The target was an archaeal acylphosphatase.

Target sequence: MRSRAEVRFRGKVQGVHFRDFTRRFARRMNVAGWVRNIPDGSVEAVFEGDGEAINEVIRMLNEEHPYARVDHMDVIWSPSLDEFQRFEIR

Starting minibinder sequence: MFEEAIKEFERVFKELEKLLEKLSGDKKAREGLKLVRQSHKSLMKKVREADAKERAYVQERLKRRIRVFKKYARKLGRKYGLSPADVEAVVRD

A model of the two together, with the target as the first chain:
């Protein structure tokens, strides 16, 4: 099912190219949306695409990012709006 | 402003839930209803747990979720040919 996930990543996620890797992984999986730093040190992303593809992007960020460490993650799923054509850093 | 965002979120959620329940004969609408309910439950937990320093962020999340729910209602209206009145119940301010 095409889905939307709003995710907040907490941990060692700023200053480690987290946003660049998020865009790289999202593009690899044909997932659209955006990612941004939050002033409290966390990172927020919105993903739209196939639900399994979004899960794979999240897995790669947790398991394959060379520098980051995700300690906690909040995910809110909803049906996709199909409002994004590509993945951008904000 | 925080309390007003919560009240609007609850109104929009309830109207969207009603709309999706009318479509309960369709499998994708039932899946959508499940996700909308999960989204509401998750965000209301964050509302209950928010301290003063998190309230601005949670208010932004509430406003964004309201916009998402309204856009989803419009998408449902196009997909299932719903009356303008049914969609307007969700999307109006």
């Amino acid at each position: 099912m095409r889905s939307r996930a709003e995710v907040r990543f907490r941990g060692k996620v700023q200053g480690v190219h987290f946003r660049d890797f998020t865009r790289r992984f999202a593009r690899r999986m044909n997932v659209a949306g955006w990612v941004r730093n939050i002033p409290d040190g966390s990172v927020e992303a919105v993903f739209e695409g196939d639900g399994e593809a979004i899960n794979e992007v999240i897995r790669m960020l947790n398991e394959e990012h060379p520098y980051a460490r995700v300690d906690h993650m909040d995910v809110i799923w909803s049906p996709s709006l199909d409002e994004f054509q590509r993945f951008e850093i904000r | 402003m925080f309390e007003e965002a919560i009240k609007e979120f609850e109104r929009v959620f309830k109207e969207l839930e009603k709309l999706l329940e009318k479509l309960s004969g369709d499998k994708k609408a039932r899946e959508g209803l499940k996700l909308v309910r999960q989204s509401h439950k998750s965000l209301m937990k964050k509302v209950r747990e928010a301290d003063a320093k998190e309230r601005a962020y949670v208010q932004e999340r509430l406003k964004r979720r309201i916009r998402v729910f309204k856009k989803y209602a419009r998408k449902l209206g196009r997909k299932y040919g719903l009356s303008p009145a049914d969609v307007e119940a969700v999307v109006r301010d």

All structures and outcomes here were computed rather than measured, and real binding may differ.

## Trial 1: Leu35Tyr

Leu35Tyr, in the binder's second helix, came out behind in the prediction, so the starting design remained the current lead. The leucine had rested against target Met1, Ser78 and Pro79, whereas the tyrosine variant could not be placed reliably. The larger ring may not have fitted there.

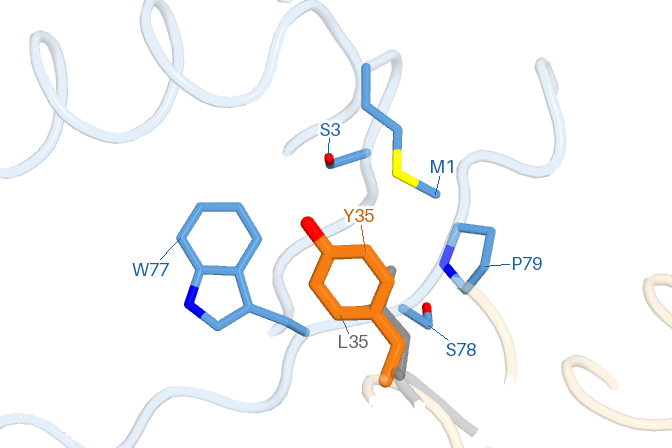
Leu35Tyr near target Met1, Ser78 and Pro79, with the old side chain gray, the new one orange and target residues blue. Only one of the repeated predictions is pictured each time, with dashes for its possible hydrogen bonds; only those that persist from model to model count as bonds in the text.

## Trial 2: Glu31Arg

The charge reversal Glu31Arg, also in helix 2, left predicted binding about the same and was not kept. Both side chains lay against target Met1, although binder Leu35 lost its contact with that residue. Charge seemed to matter little beside this methionine.

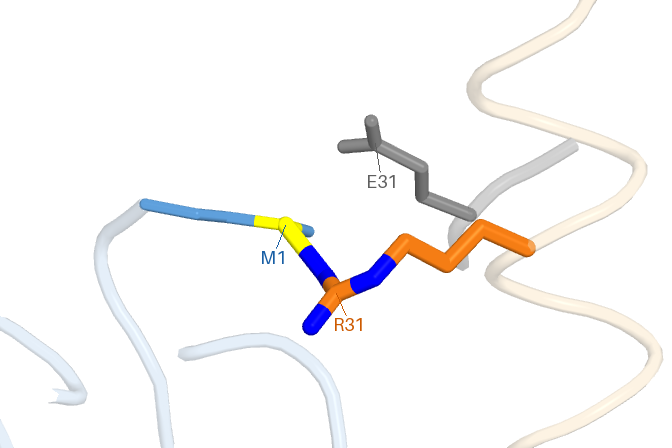
Glu31Arg beside target Met1.

## Trial 3: Arg64Trp

Arg64Trp, in helix 3, was computed to be roughly neutral and was set aside. Arginine had formed salt bridges with target Glu6 and Glu44 and touched Trp34. Tryptophan packed against these residues and Val46, and hydrogen-bonded to Glu6. Among other shifts, binder Glu60 and Arg61 lost salt bridges to target Arg36 and Glu6, respectively. New packing may have offset the lost charge pairing.

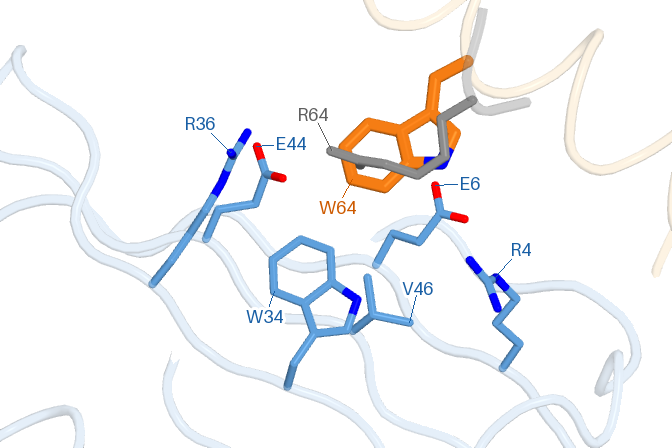
Arg64Trp among target Glu6, Trp34, Glu44 and Val46.

## Trial 4: Ser39Thr

Ser39Thr, in helix 2, was predicted to impair binding and was dropped. Serine had only grazed target Ile76 and Trp77, and with threonine the binding arrangement became uncertain. There may have been too little room for even an added methyl group.

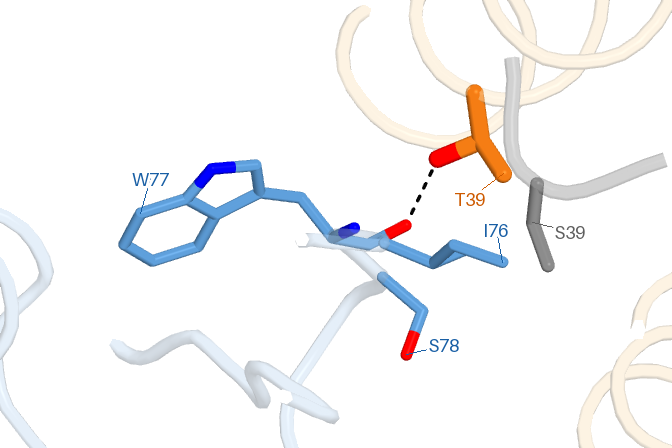
Ser39Thr near target Ile76, Trp77 and Ser78.

## Trial 5: Lys46Leu

Lys46Leu, in helix 2, came out far ahead in the prediction and gave the new current lead. Lysine had lain against Asp74 and Ile76 on a target strand, forming a salt bridge with Asp74. Leucine retained only the packing against Asp74, so the contacts did not explain the gain. Possibly leucine supported the helix better or cost less to shield from water.

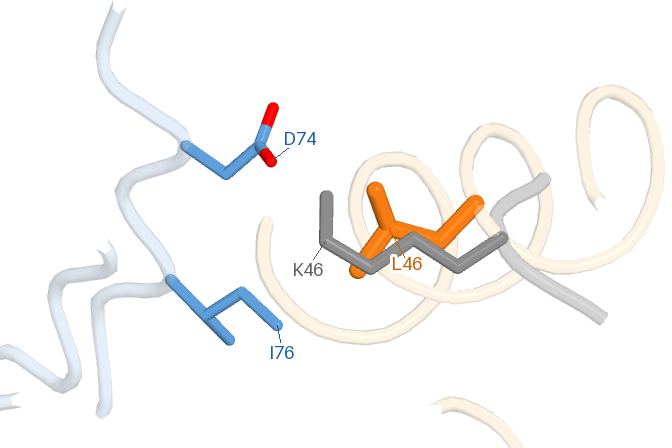
Lys46Leu beside target Asp74 and Ile76.

## Trial 6: Ser83Ala

The binder loop edit Ser83Ala made little computed difference and was not retained. Neither serine nor alanine had a persistent contact with the target, consistent with a position outside the interface.

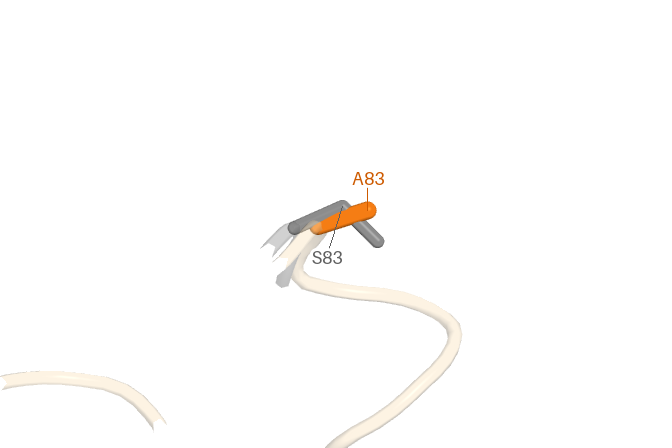
Ser83Ala, with no target residue near enough to draw.

## Trial 7: Leu35Glu

Leu35Glu was computed to be unfavorable, and the current lead kept its leucine. Glutamate still met target Ser78 and Pro79 but no longer Met1. A carboxylate was probably a poor substitute for hydrocarbon beside methionine and proline, where it gained no salt bridge.

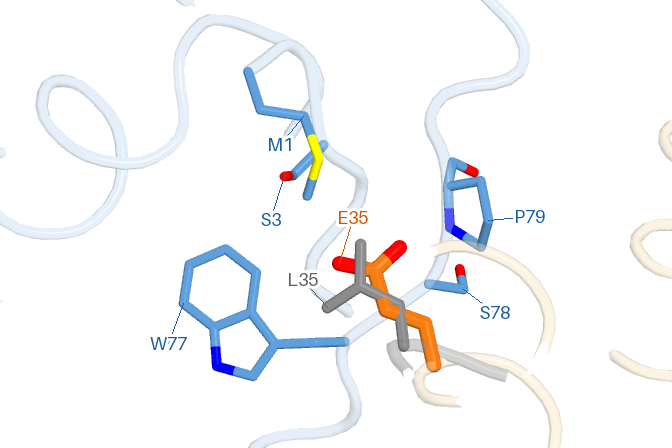
Leu35Glu near target Met1, Ser78 and Pro79.

## Trial 8: Leu35Asp

With Leu35Asp, the design fell far behind in the prediction and was discarded. Aspartate likewise kept target Ser78 and Pro79 and lost Met1. Its shorter hydrocarbon portion and poorer tendency to form helices might explain why it fared worse than glutamate.

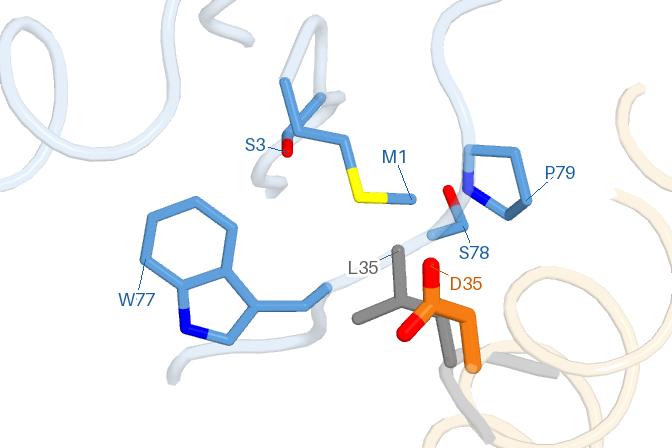
Leu35Asp near target Met1, Ser78 and Pro79.

## Trial 9: Glu60Gln

Glu60Gln, in helix 3, came out about level in the prediction and was not adopted. Glutamate had paired with target Arg36 while sitting near the like charge of target Glu44; glutamine made no lasting contact. Losing an attraction and a repulsion together may have balanced out.

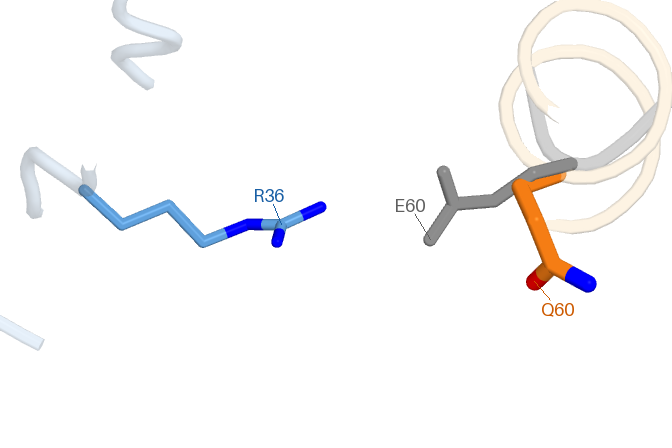
Glu60Gln beside target Arg36.

## Trial 10: Tyr57Phe

Predicted binding hardly moved with Tyr57Phe in helix 3, so tyrosine stayed. Either ring leaned on target Arg8, suggesting that the hydroxyl contributed little in the current lead.

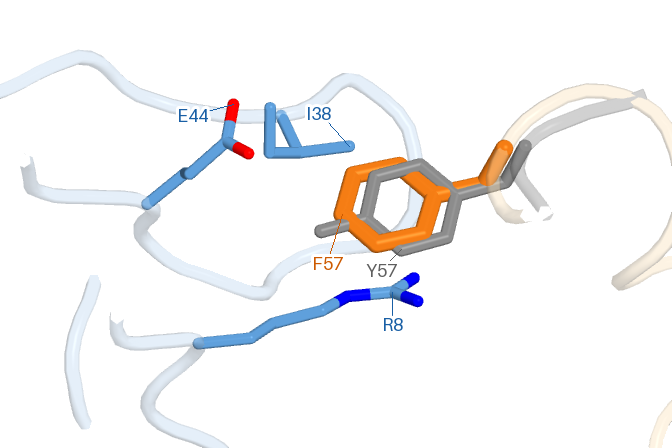
Tyr57Phe near target Arg8, Ile38 and Glu44.

## Trial 11: Leu43Trp

Leu43Trp, in helix 2, was predicted to impair binding and was rejected. Both side chains touched target Ile76. Binder Arg61 gained a salt bridge to target Asp74 but also came near the positive charge of target Arg8. The bulky indole may have disturbed the surrounding fit.

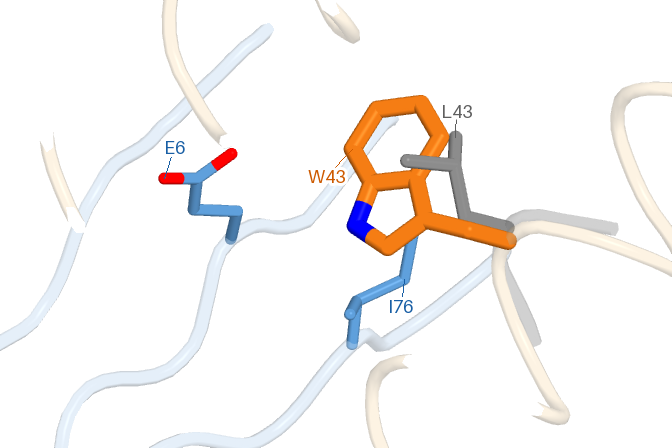
Leu43Trp near target Glu6 and Ile76.

## Trial 12: Glu60Met

Glu60Met was computed to be favorable and joined Lys46Leu in the current lead. Methionine only brushed target Arg36 and Glu44, giving up the salt bridge with the former and the repulsion from the latter. Binder Tyr57 also gained a hydrogen bond to Glu44. Because glutamine had removed the same charge without benefit, methionine's nonpolar character or preference for helices probably mattered too.

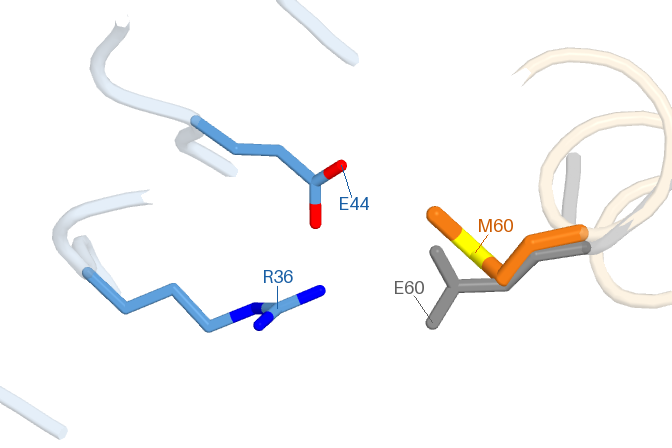
Glu60Met beside target Arg36 and Glu44.

## Trial 13: Arg67Lys

Arg67Lys, in helix 3, had no clear predicted effect and was left out. Arginine had formed a salt bridge with target Glu83 close to the like charge of target Arg4. Lysine engaged neither consistently, so opposing effects may again have cancelled.

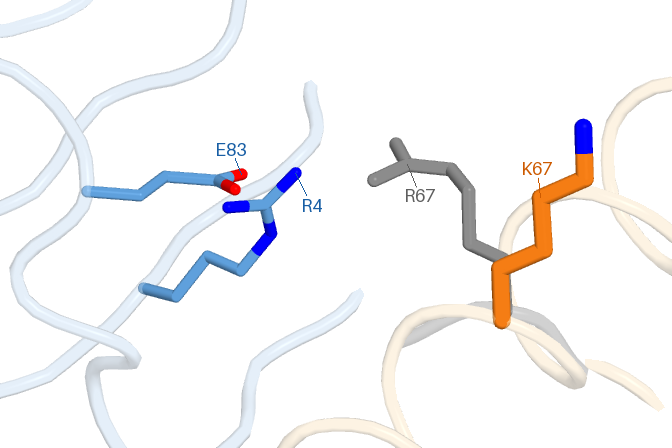
Arg67Lys near target Arg4 and Glu83.

## Trial 14: Ser39Arg

Ser39Arg was computed to be strongly unfavorable, and serine was retained. Where serine had lightly touched target Ile76 and Trp77, arginine yielded no dependable model of the complex. Together with the threonine result, this suggested that helix 2 passed too close to the target strand for a larger residue.

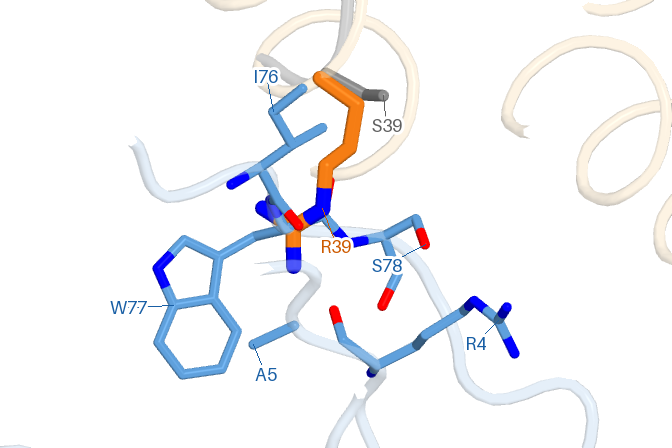
Ser39Arg overlaid on the earlier design's pose, near target Arg4, Ile76, Trp77 and Ser78.

## Trial 15: Arg65Met

Arg65Met, in helix 3, was predicted to improve binding greatly and entered the current lead. Arginine had paired with target Glu6 and hydrogen-bonded to Ser78, but lay near the positive target Arg4. Methionine instead packed against Ser78, while binder Gln38, Ser42 and Tyr57 gained packing against target Trp77, Ile76 and Glu44, respectively. A smaller, uncharged side chain may have relieved repulsion and let both helices settle onto the target.

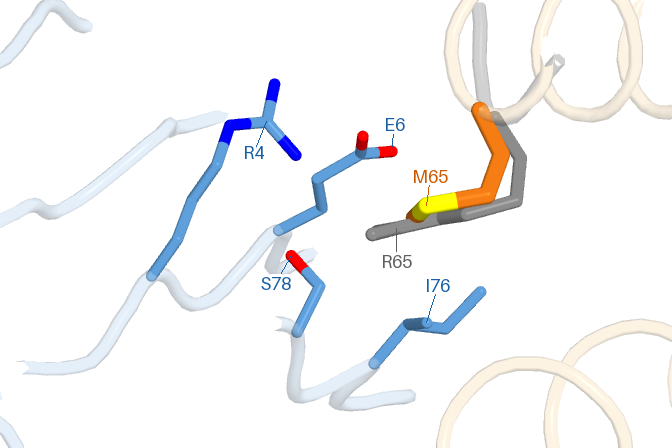
Arg65Met among target Arg4, Glu6, Ile76 and Ser78.

## Trial 16: Lys75Asn

Lys75Asn, in helix 3, roughly tied with the current lead in the prediction and was not kept. A salt bridge to Asp82 in a target loop gave way to a glancing contact with target Leu81. That bridge seemed to add little, as is common for charge pairs exposed to water.

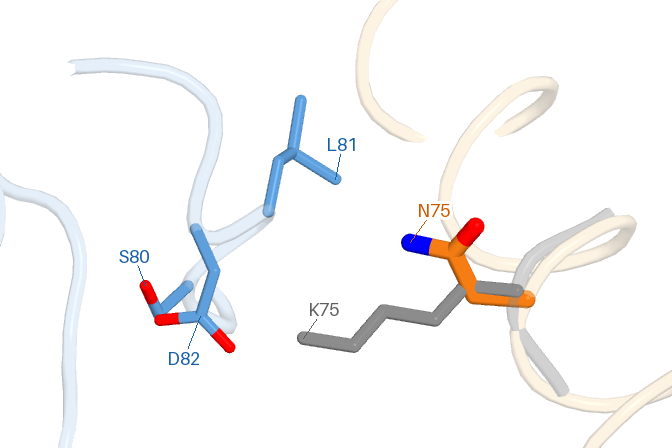
Lys75Asn beside target Ser80, Leu81 and Asp82.

## Trial 17: Leu46Phe

Leu46Phe was computed to be about neutral, so leucine stayed. Phenylalanine kept the contact with target Asp74 and also reached Ile76, while binder Arg61 gained packing against Ile76 and lost its salt bridge to target Glu6. The site appeared to accept either hydrophobic side chain.

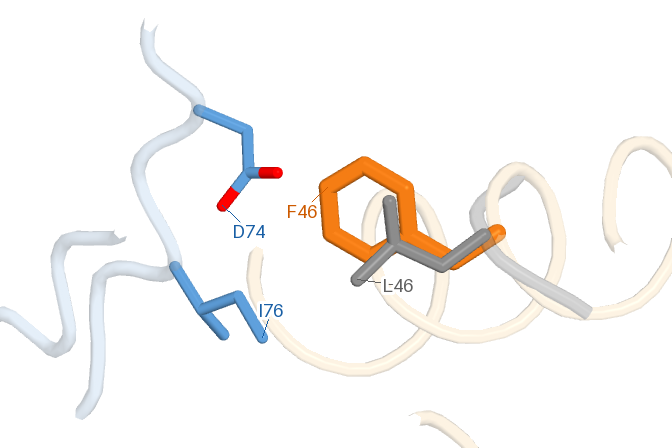
Leu46Phe beside target Asp74 and Ile76.

## The resulting design

The best design carried Lys46Leu, Glu60Met and Arg65Met, and came out far ahead of the start in the prediction, with a confidently modelled interface.

Final sequence: MFEEAIKEFERVFKELEKLLEKLSGDKKAREGLKLVRQSHKSLMKLVREADAKERAYVQMRLKRMIRVFKKYARKLGRKYGLSPADVEAVVRD

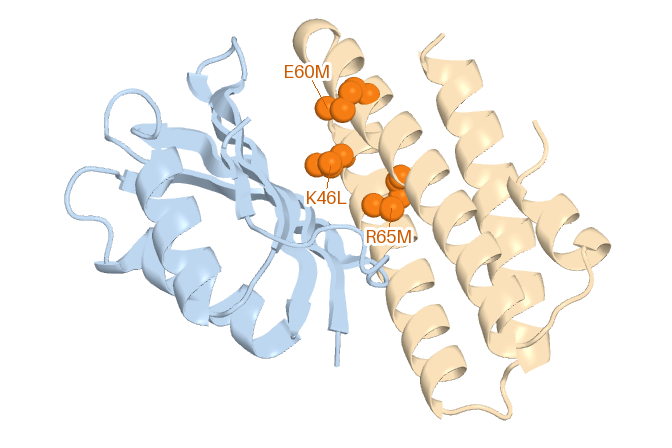
The final complex, with the target pale blue, the binder pale orange and the side chains changed from the start as orange spheres.

## What the target wanted

The predictions favored nonpolar side chains at selected binder positions: leucine or phenylalanine at 46 beside target Asp74, methionine at 65 against target Ser78 and, with a smaller gain, methionine at 60. Each retained edit gave up a salt bridge, so such a bridge was no proof that a residue suited its site.

Along helix 2, the predictions preferred Leu35 against target Ser78 and Pro79, Leu43 against target Ile76, and a small serine at 39. On helix 3, Tyr57, Val68 and Tyr72 supplied packing against target Arg8, Leu81 and Pro79, respectively. Binder Glu54, Arg61, Arg64 and Lys71 met opposite charges, although of these only Arg64 was varied, and it tolerated tryptophan. Binder positions 31, 57, 67, 75 and 83 were indifferent to the edits tried.

The choices to avoid, as predicted, were tyrosine or an acidic residue at binder position 35, tryptophan at 43, and threonine or arginine at 39.